A nanobody against an IDEAL domain-containing protein

The nanobody covers a patch on an IDEAL domain-containing protein from Bacillales, formed by two helical stretches and their adjoining loops. Hydrophobic side chains lie there among glutamates and lysines. All structures and binding outcomes here are computed, and none has been measured at the bench.

Target sequence: MYDYVSVYSDQHYSKKIRTEVIEAFFVETLHFERTSRLKFSKMICGELVTAKGISANQNGNYAFDTLDDVKEINLIEIDIPQASTGQMEDEIEEIVYAIAKEFSWIVDLRE

Starting nanobody: EVQLVESGGGVVQPGGSLRLSCVASRIDYIIGLAAWYRQTPGNQRDWLATILPTGLEVYADSVKGRFTVSRDNAKNTVYLQMNSLRPEDTALYYCRDDDSDYWGQGTLVTVSS

Predicted starting complex, target first:
């Protein structure tokens, strides 16, 4: 079990995608609700799953206060509920691979 | 190395229409995350629209309803249809593959009487 999974642009975090594009993809294609700028939620297997888009530096580090004015992102983190199940993990995995396929990004399931 | 090549720019009257095209310099390169930008002198490039591989179109508020991004996979070509053009749309227009950070040289659009 892992406490979050991530999808990021490349090993050096060098490529970025517009916030508008990411938000449209989450809402229109992944069917998440946008709860605030670059923050999303969806009920999966009876649990609330949350995700956020992040502008990380070249080492993958970031500060939370940078989300307010972020025009482009290179990292998405999806939080895993404490009571996750195999079915929920499968659905989250489908989501992360859909993101990776759409943007040619890298999945880190933290296994 | 890949270069993107824009075409279709020109001079048009206010209220007119133009269609811009973007192709890659290599026939084996598939444009992934196709985006259009524009730039006026002394300013940063402004993002206008993106079309995703799934076909989802995303627009900046300034052009929504007037501009349409599209792609023709058979021709490996990306388009920007610009309608109801205004003088403030005068700019150098760029195609970019946001996934690979490849840019074109730009095509000039001038909206004037």

Numbering is sequential along each chain and follows no antibody scheme. The binder's CDR2 does much of the covering: Thr50 meets the target's Val21, Leu52 reaches Val21, Phe25, Glu102 and Phe103, and Pro53 and Thr54 lie against Glu102. Leu56 rests on Ala24 and Glu28, and Val58 on Glu20, Val21 and Ala24. Elsewhere, Leu33 of CDR1 touches Ile17 and Phe103, framework Trp47 meets Arg18 and Glu20, and the backbone of Asp99 in CDR3 hydrogen-bonds to Lys15. Each step alters the best design so far and is compared with it.

The first step combines Leu56His with Asp98Ser, and the result is expected to be a much weaker binder. It cannot be placed reliably on the target. The binder's Asp98 only grazes Lys16 and Ile17, so putting polar histidine where leucine covered Ala24 seems the likelier problem.

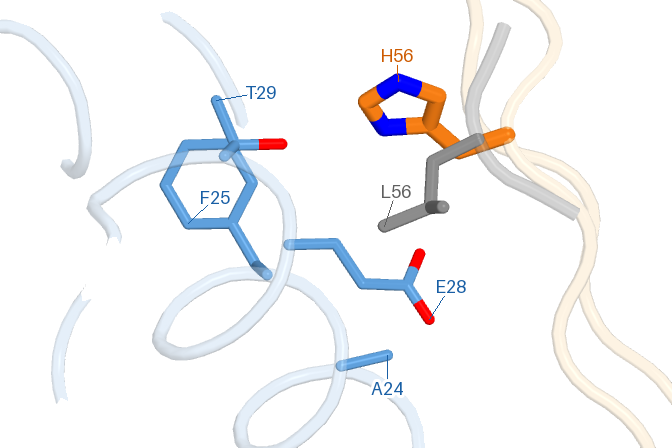
Leu56His near the target's Ala24 and Glu28, with the old side chain gray, the new one orange and target residues blue. Dashes in these pictures mark polar contacts in a single prediction; a bond that most other predictions lack is treated as absent in the text.

Thr50Ile, Pro53Arg and Val58Tyr together are also expected to give a much weaker binder, with no dependable pose. All three add bulk to CDR2. Since the binder's Thr50 and Val58 already touch Val21, crowding against that helix is plausible.

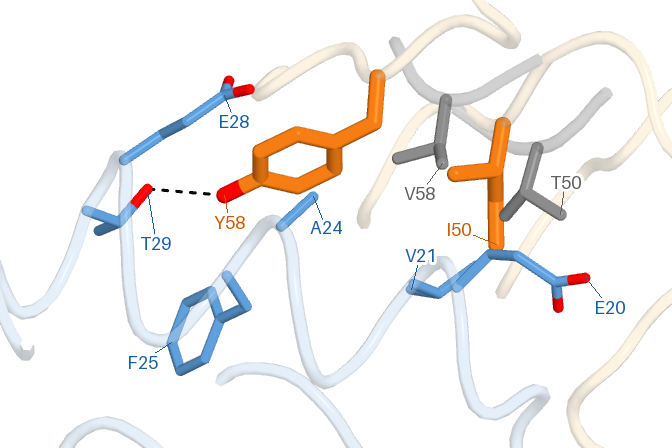
Val58Tyr and Thr50Ile beside the target's Glu20, Val21 and Ala24.

With Leu33Phe, Leu52Pro and Leu56Gln, the expectation is again a much weaker binder. The phenylalanine keeps the target's Ile17 and Phe103 and adds Val21, but proline and glutamine only skim Glu102 and Glu28, respectively. The binder's Pro53 and Thr54 lose contact with Glu102. A new salt bridge from its Arg96 to the target's Glu72 apparently cannot compensate for CDR2's lost grip.

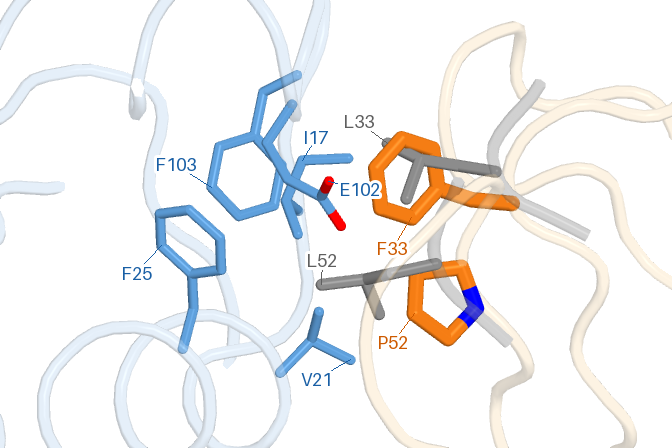
Leu33Phe and Leu52Pro with the target's Ile17, Val21, Phe25 and Phe103.

Next come Thr50Trp and Leu56Met, expected to make a much weaker binder. No trustworthy complex emerges. Methionine is a mild replacement for leucine, so I suspect the tryptophan, which may not fit where a small threonine met the target's Val21.

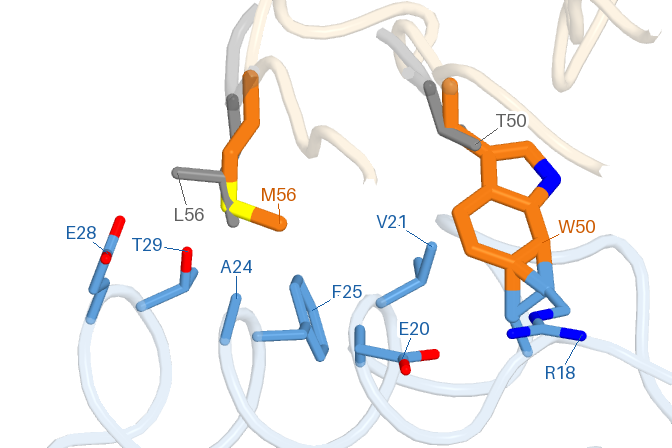
Leu56Met and Thr50Trp along the target's Val21, Ala24 and Glu28.

Pairing Leu33Phe with Leu52Ile yields what is expected to be a weaker binder. Isoleucine retains the target's Phe25 and Glu102 but misses Val21 and Phe103, perhaps because it branches closer to the backbone. The phenylalanine adds contact with Glu102, while the binder's Asp99 loses its bond to Lys15.

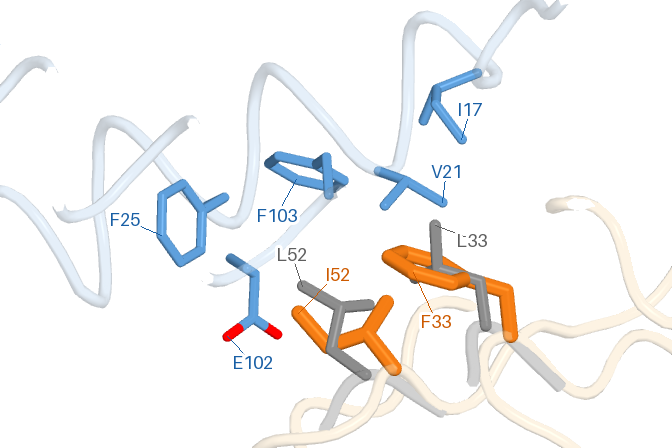
Leu52Ile and Leu33Phe among the target's Ile17, Val21, Phe25 and Phe103.

A weaker binder is likewise expected from Leu52Ala, Thr54Leu and Asp98Ala. Alanine at 52 reaches only the target's Glu102, giving up the hydrophobic contacts. Leucine at 54 touches Lys101 and Glu102 without threonine's hydrogen bonds, and the binder's Pro53 and Leu56 lose their contacts too. Position 98 stays peripheral, so the loss probably lies in CDR2.

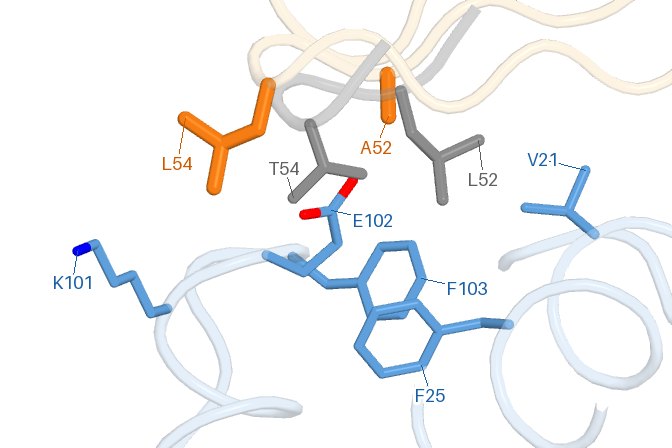
Leu52Ala and Thr54Leu near the target's Phe25, Lys101 and Glu102.

The design carrying Leu52His and Asp98Ser is expected to be a much weaker binder. Its pose is too uncertain to read, but a polar ring would be a poor match for the target's Val21, Phe25 and Phe103. Asp98Ser has not been tried alone, so its share is unknown.

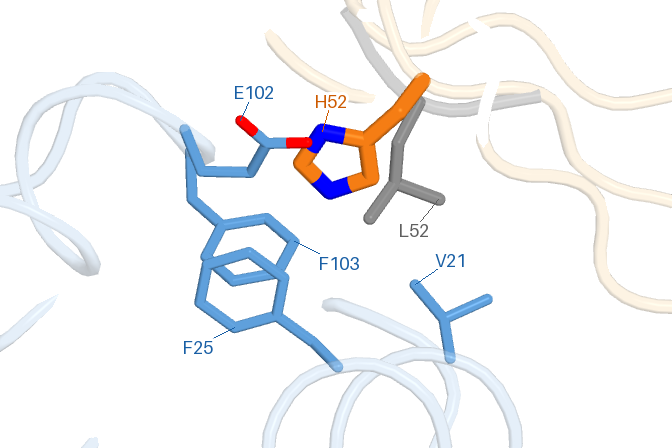
Leu52His, laid onto the earlier design's pose, with the target's Val21, Phe25 and Phe103.

Val58Pro with Asp99Gly leaves predicted binding about the same. Proline, compact and nonpolar like valine, keeps the target's Val21 and Ala24 but not Glu20, and glycine gives up the bond to Lys15. New contacts may offset this: the binder's Tyr37 meets Arg18, Trp47 meets Val21, and Arg96 pairs with Glu72. The starting design stays in place.

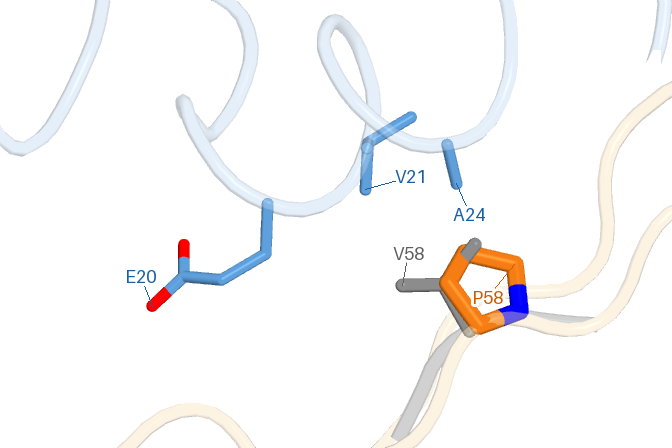
Val58Pro facing the target's Glu20, Val21 and Ala24.

Pro53Arg and Leu56Trp are expected to produce a much weaker binder. Arginine hydrogen-bonds to the target's Glu102 and Ser104, and tryptophan to Thr29, but Ala24 is no longer covered by residue 56. The binder's Leu33 also loses Ile17, Leu52 loses Phe103, and Thr54 loses its side-chain bond to Glu102. The added polar contacts seem a poor trade for that fit.

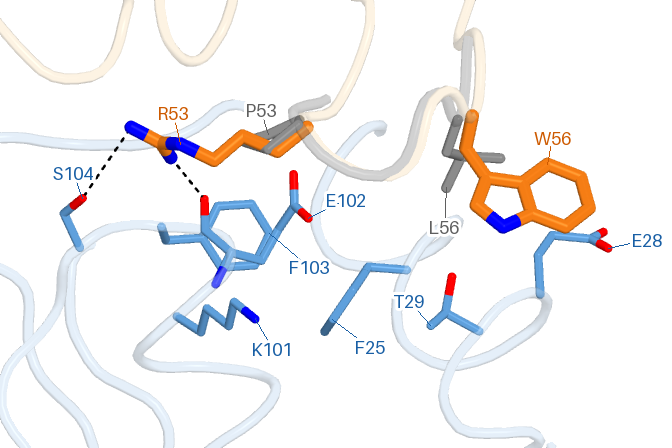
Leu56Trp and Pro53Arg near the target's Glu28, Thr29, Glu102 and Ser104.

The following step, Leu52Met with Leu56Ile, is expected to give a weaker binder. Methionine holds the target's hydrophobic trio but drops Glu102, and neither Ile56 nor Val58 of the binder reaches Ala24. Both substitutions are conservative, which suggests that shape matters here as well as hydrophobicity.

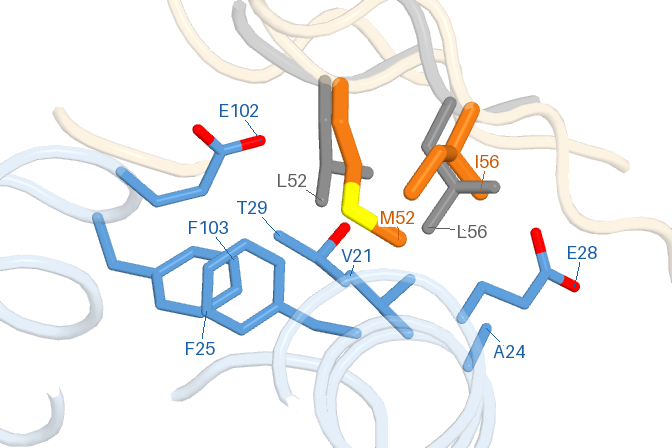
Leu52Met and Leu56Ile with the target's Ala24, Phe25, Glu28 and Phe103.

After Leu56Asp and Asp99Pro, the nanobody is expected to be a much weaker binder. The prediction settles on no reliable arrangement. Aspartate would bring a negative charge up to the target's Glu28, while proline restricts the CDR3 backbone that bonded to Lys15. Either could do harm.

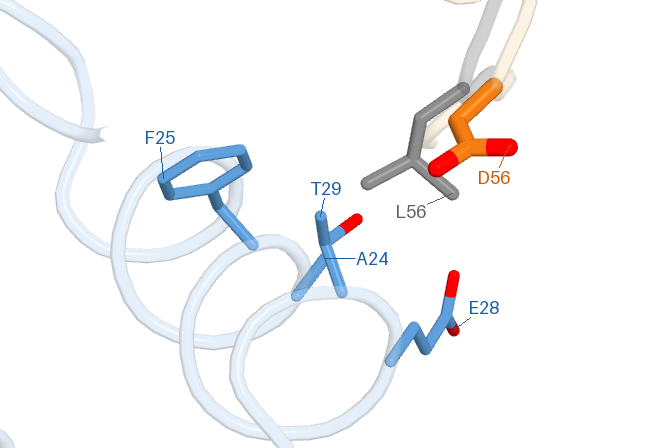
Leu56Asp near the target's Ala24 and Glu28.

Leu33Phe with Leu56Arg is also expected to be a much weaker binder. Phenylalanine keeps leucine's partners, and arginine forms salt bridges to the target's Glu28 and Glu102 and a hydrogen bond to Thr29. It leaves Ala24, however, and takes up Phe25, which the binder's Leu52 loses. Pro53 and the Thr54 backbone let go of Glu102. Matching the charge appears to disturb the seating of CDR2.

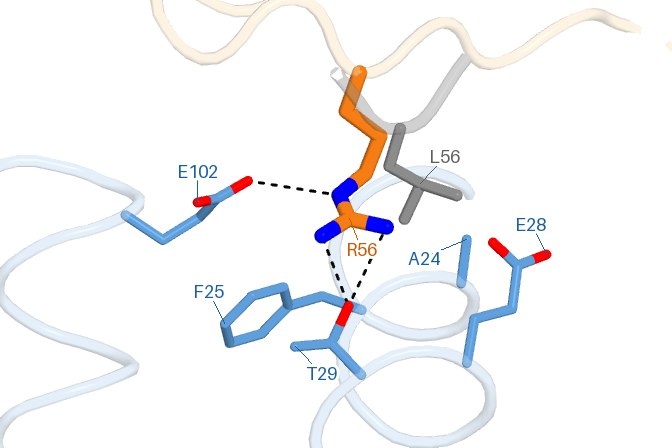
Leu56Arg among the target's Phe25, Glu28, Thr29 and Glu102.

For Pro53Ser with Asp99Tyr, no real change in binding is expected. Serine hydrogen-bonds to the target's Glu102, and tyrosine keeps the backbone bond to Lys15 while lying against Phe103 and Ser104. In exchange, the binder's Thr54 loses its bonds to Glu102 and Leu52 loses Phe103. Gains and losses may cancel, and neither substitution is kept.

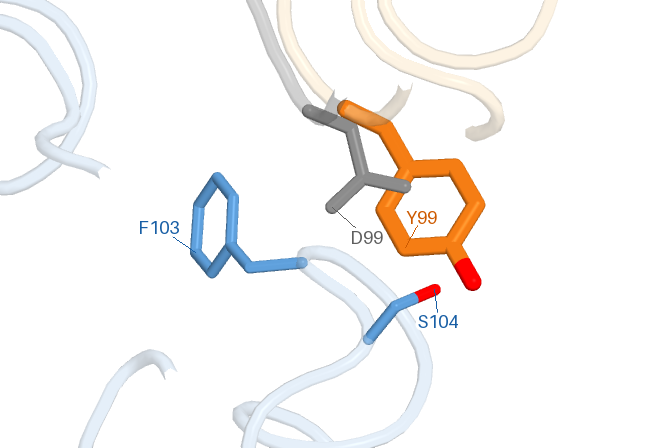
Asp99Tyr beside the target's Phe103 and Ser104.

Introducing Pro53His and Val58Arg is expected to make a much weaker binder, and no credible pose is found. The target's Glu20 might seem to invite arginine, but the valine also covers Val21 and Ala24, where a long charged side chain probably fits badly. The histidine's part cannot be separated.

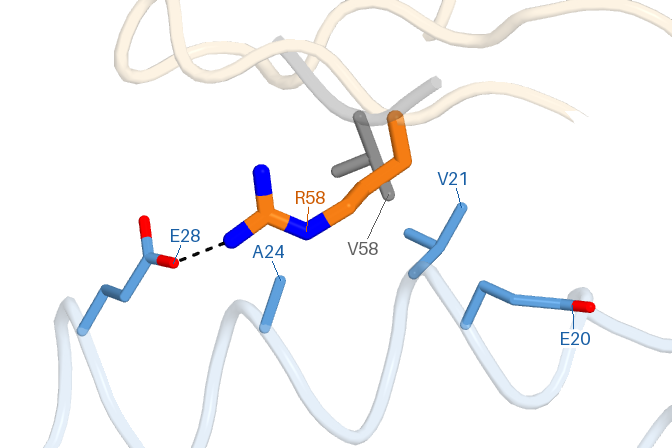
Val58Arg near the target's Glu20, Val21 and Ala24.

With Thr54Val and Asp99Asn, the design is expected to be a stronger binder. Valine preserves threonine's shape and backbone bond to the target's Glu102, though the hydroxyl's bond is gone. Asparagine trades the bond to Lys15 for one to the backbone of Phe103. A neutral amide can donate to a carbonyl, as aspartate cannot, and may sit more comfortably near Glu102. Credit belongs to the pair, and this becomes the best design so far.

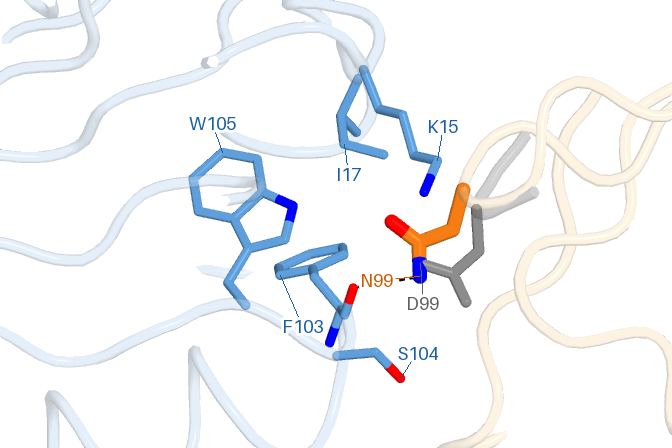
Asp99Asn with the target's Lys15, Phe103 and Ser104.

On that background, Leu33Ser, Leu56Lys and Val58Thr are expected to yield a much weaker binder. Its placement is uncertain. Each makes a hydrophobic contact residue polar, which presumably leaves the target's Ile17, Val21, Ala24 and Phe103 poorly covered.

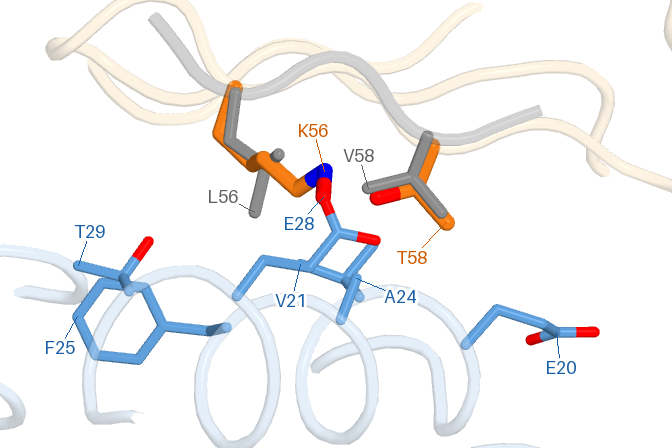
Leu56Lys and Val58Thr along the target's Val21, Ala24 and Glu28.

Leu33Met, Pro53Gln and Asp98Glu, added to the design with Val54 and Asn99, are expected to give a stronger binder. Methionine keeps the target's Ile17 and Phe103, and Glu98 remains peripheral. Glutamine hydrogen-bonds to Glu102 through both backbone and side chain, where proline could donate no bond. The binder's Asn99 gains a bond to the Glu102 backbone and contact with Ser104, although Leu52 loses Phe103. The richer network may explain the gain, but no substitution is isolated, and all three are kept.

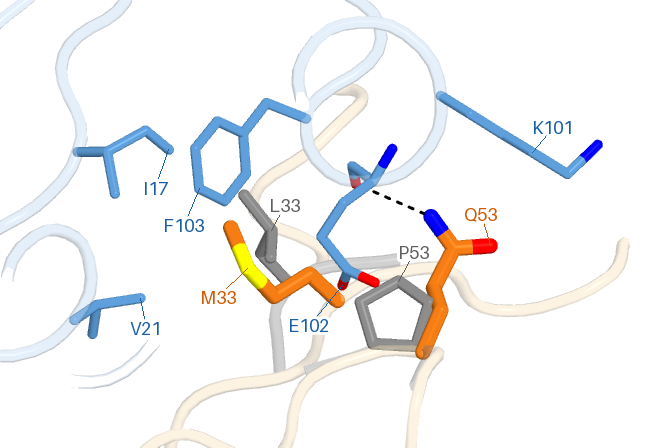
Leu33Met and Pro53Gln near the target's Ile17, Glu102 and Phe103.

The best design overall thus carries Leu33Met, Pro53Gln, Thr54Val, Asp98Glu and Asp99Asn. It has a confidently modelled interface and is expected to be a much stronger binder than the starting nanobody.

Final nanobody: EVQLVESGGGVVQPGGSLRLSCVASRIDYIIGMAAWYRQTPGNQRDWLATILQVGLEVYADSVKGRFTVSRDNAKNTVYLQMNSLRPEDTALYYCRDENSDYWGQGTLVTVSS

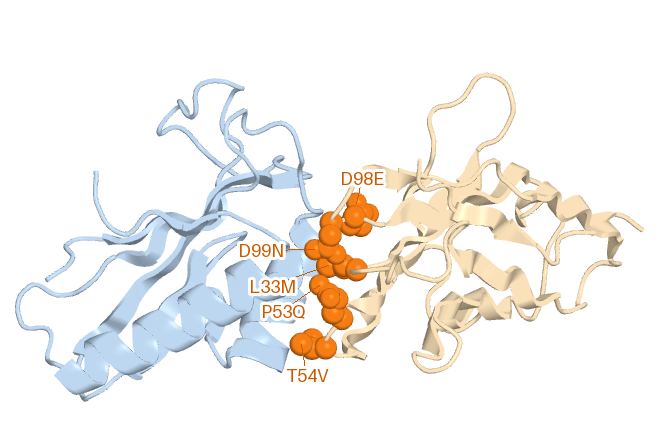
The final complex, with the target pale blue, the binder pale orange and the side chains that differ from the start as orange spheres.

For this target, the predictions favor a closely fitted hydrophobic center. On the binder, that means Leu52 against Val21 and Phe25, Leu56 over Ala24 and Glu28, and compact residues at 50 and 58 beside Val21. Leucine or methionine at 33 covers Ile17 and Phe103, and Trp47, never varied, lies against Arg18 and Glu20. Around the target's Glu102 to Ser104, they favor neutral hydrogen-bonding side chains, Gln53 and Asn99, with the backbone of Val54 also bonding to Glu102. Position 98 makes little contact.

They disfavor bulk at 50 and 58, phenylalanine at 33, and charges at 56 or 58 aimed at the nearby glutamates. Every variant replacing Leu52 or Leu56 is predicted to be weaker, though always with other substitutions present. New polar contacts appear most useful when the hydrophobic fit is largely preserved.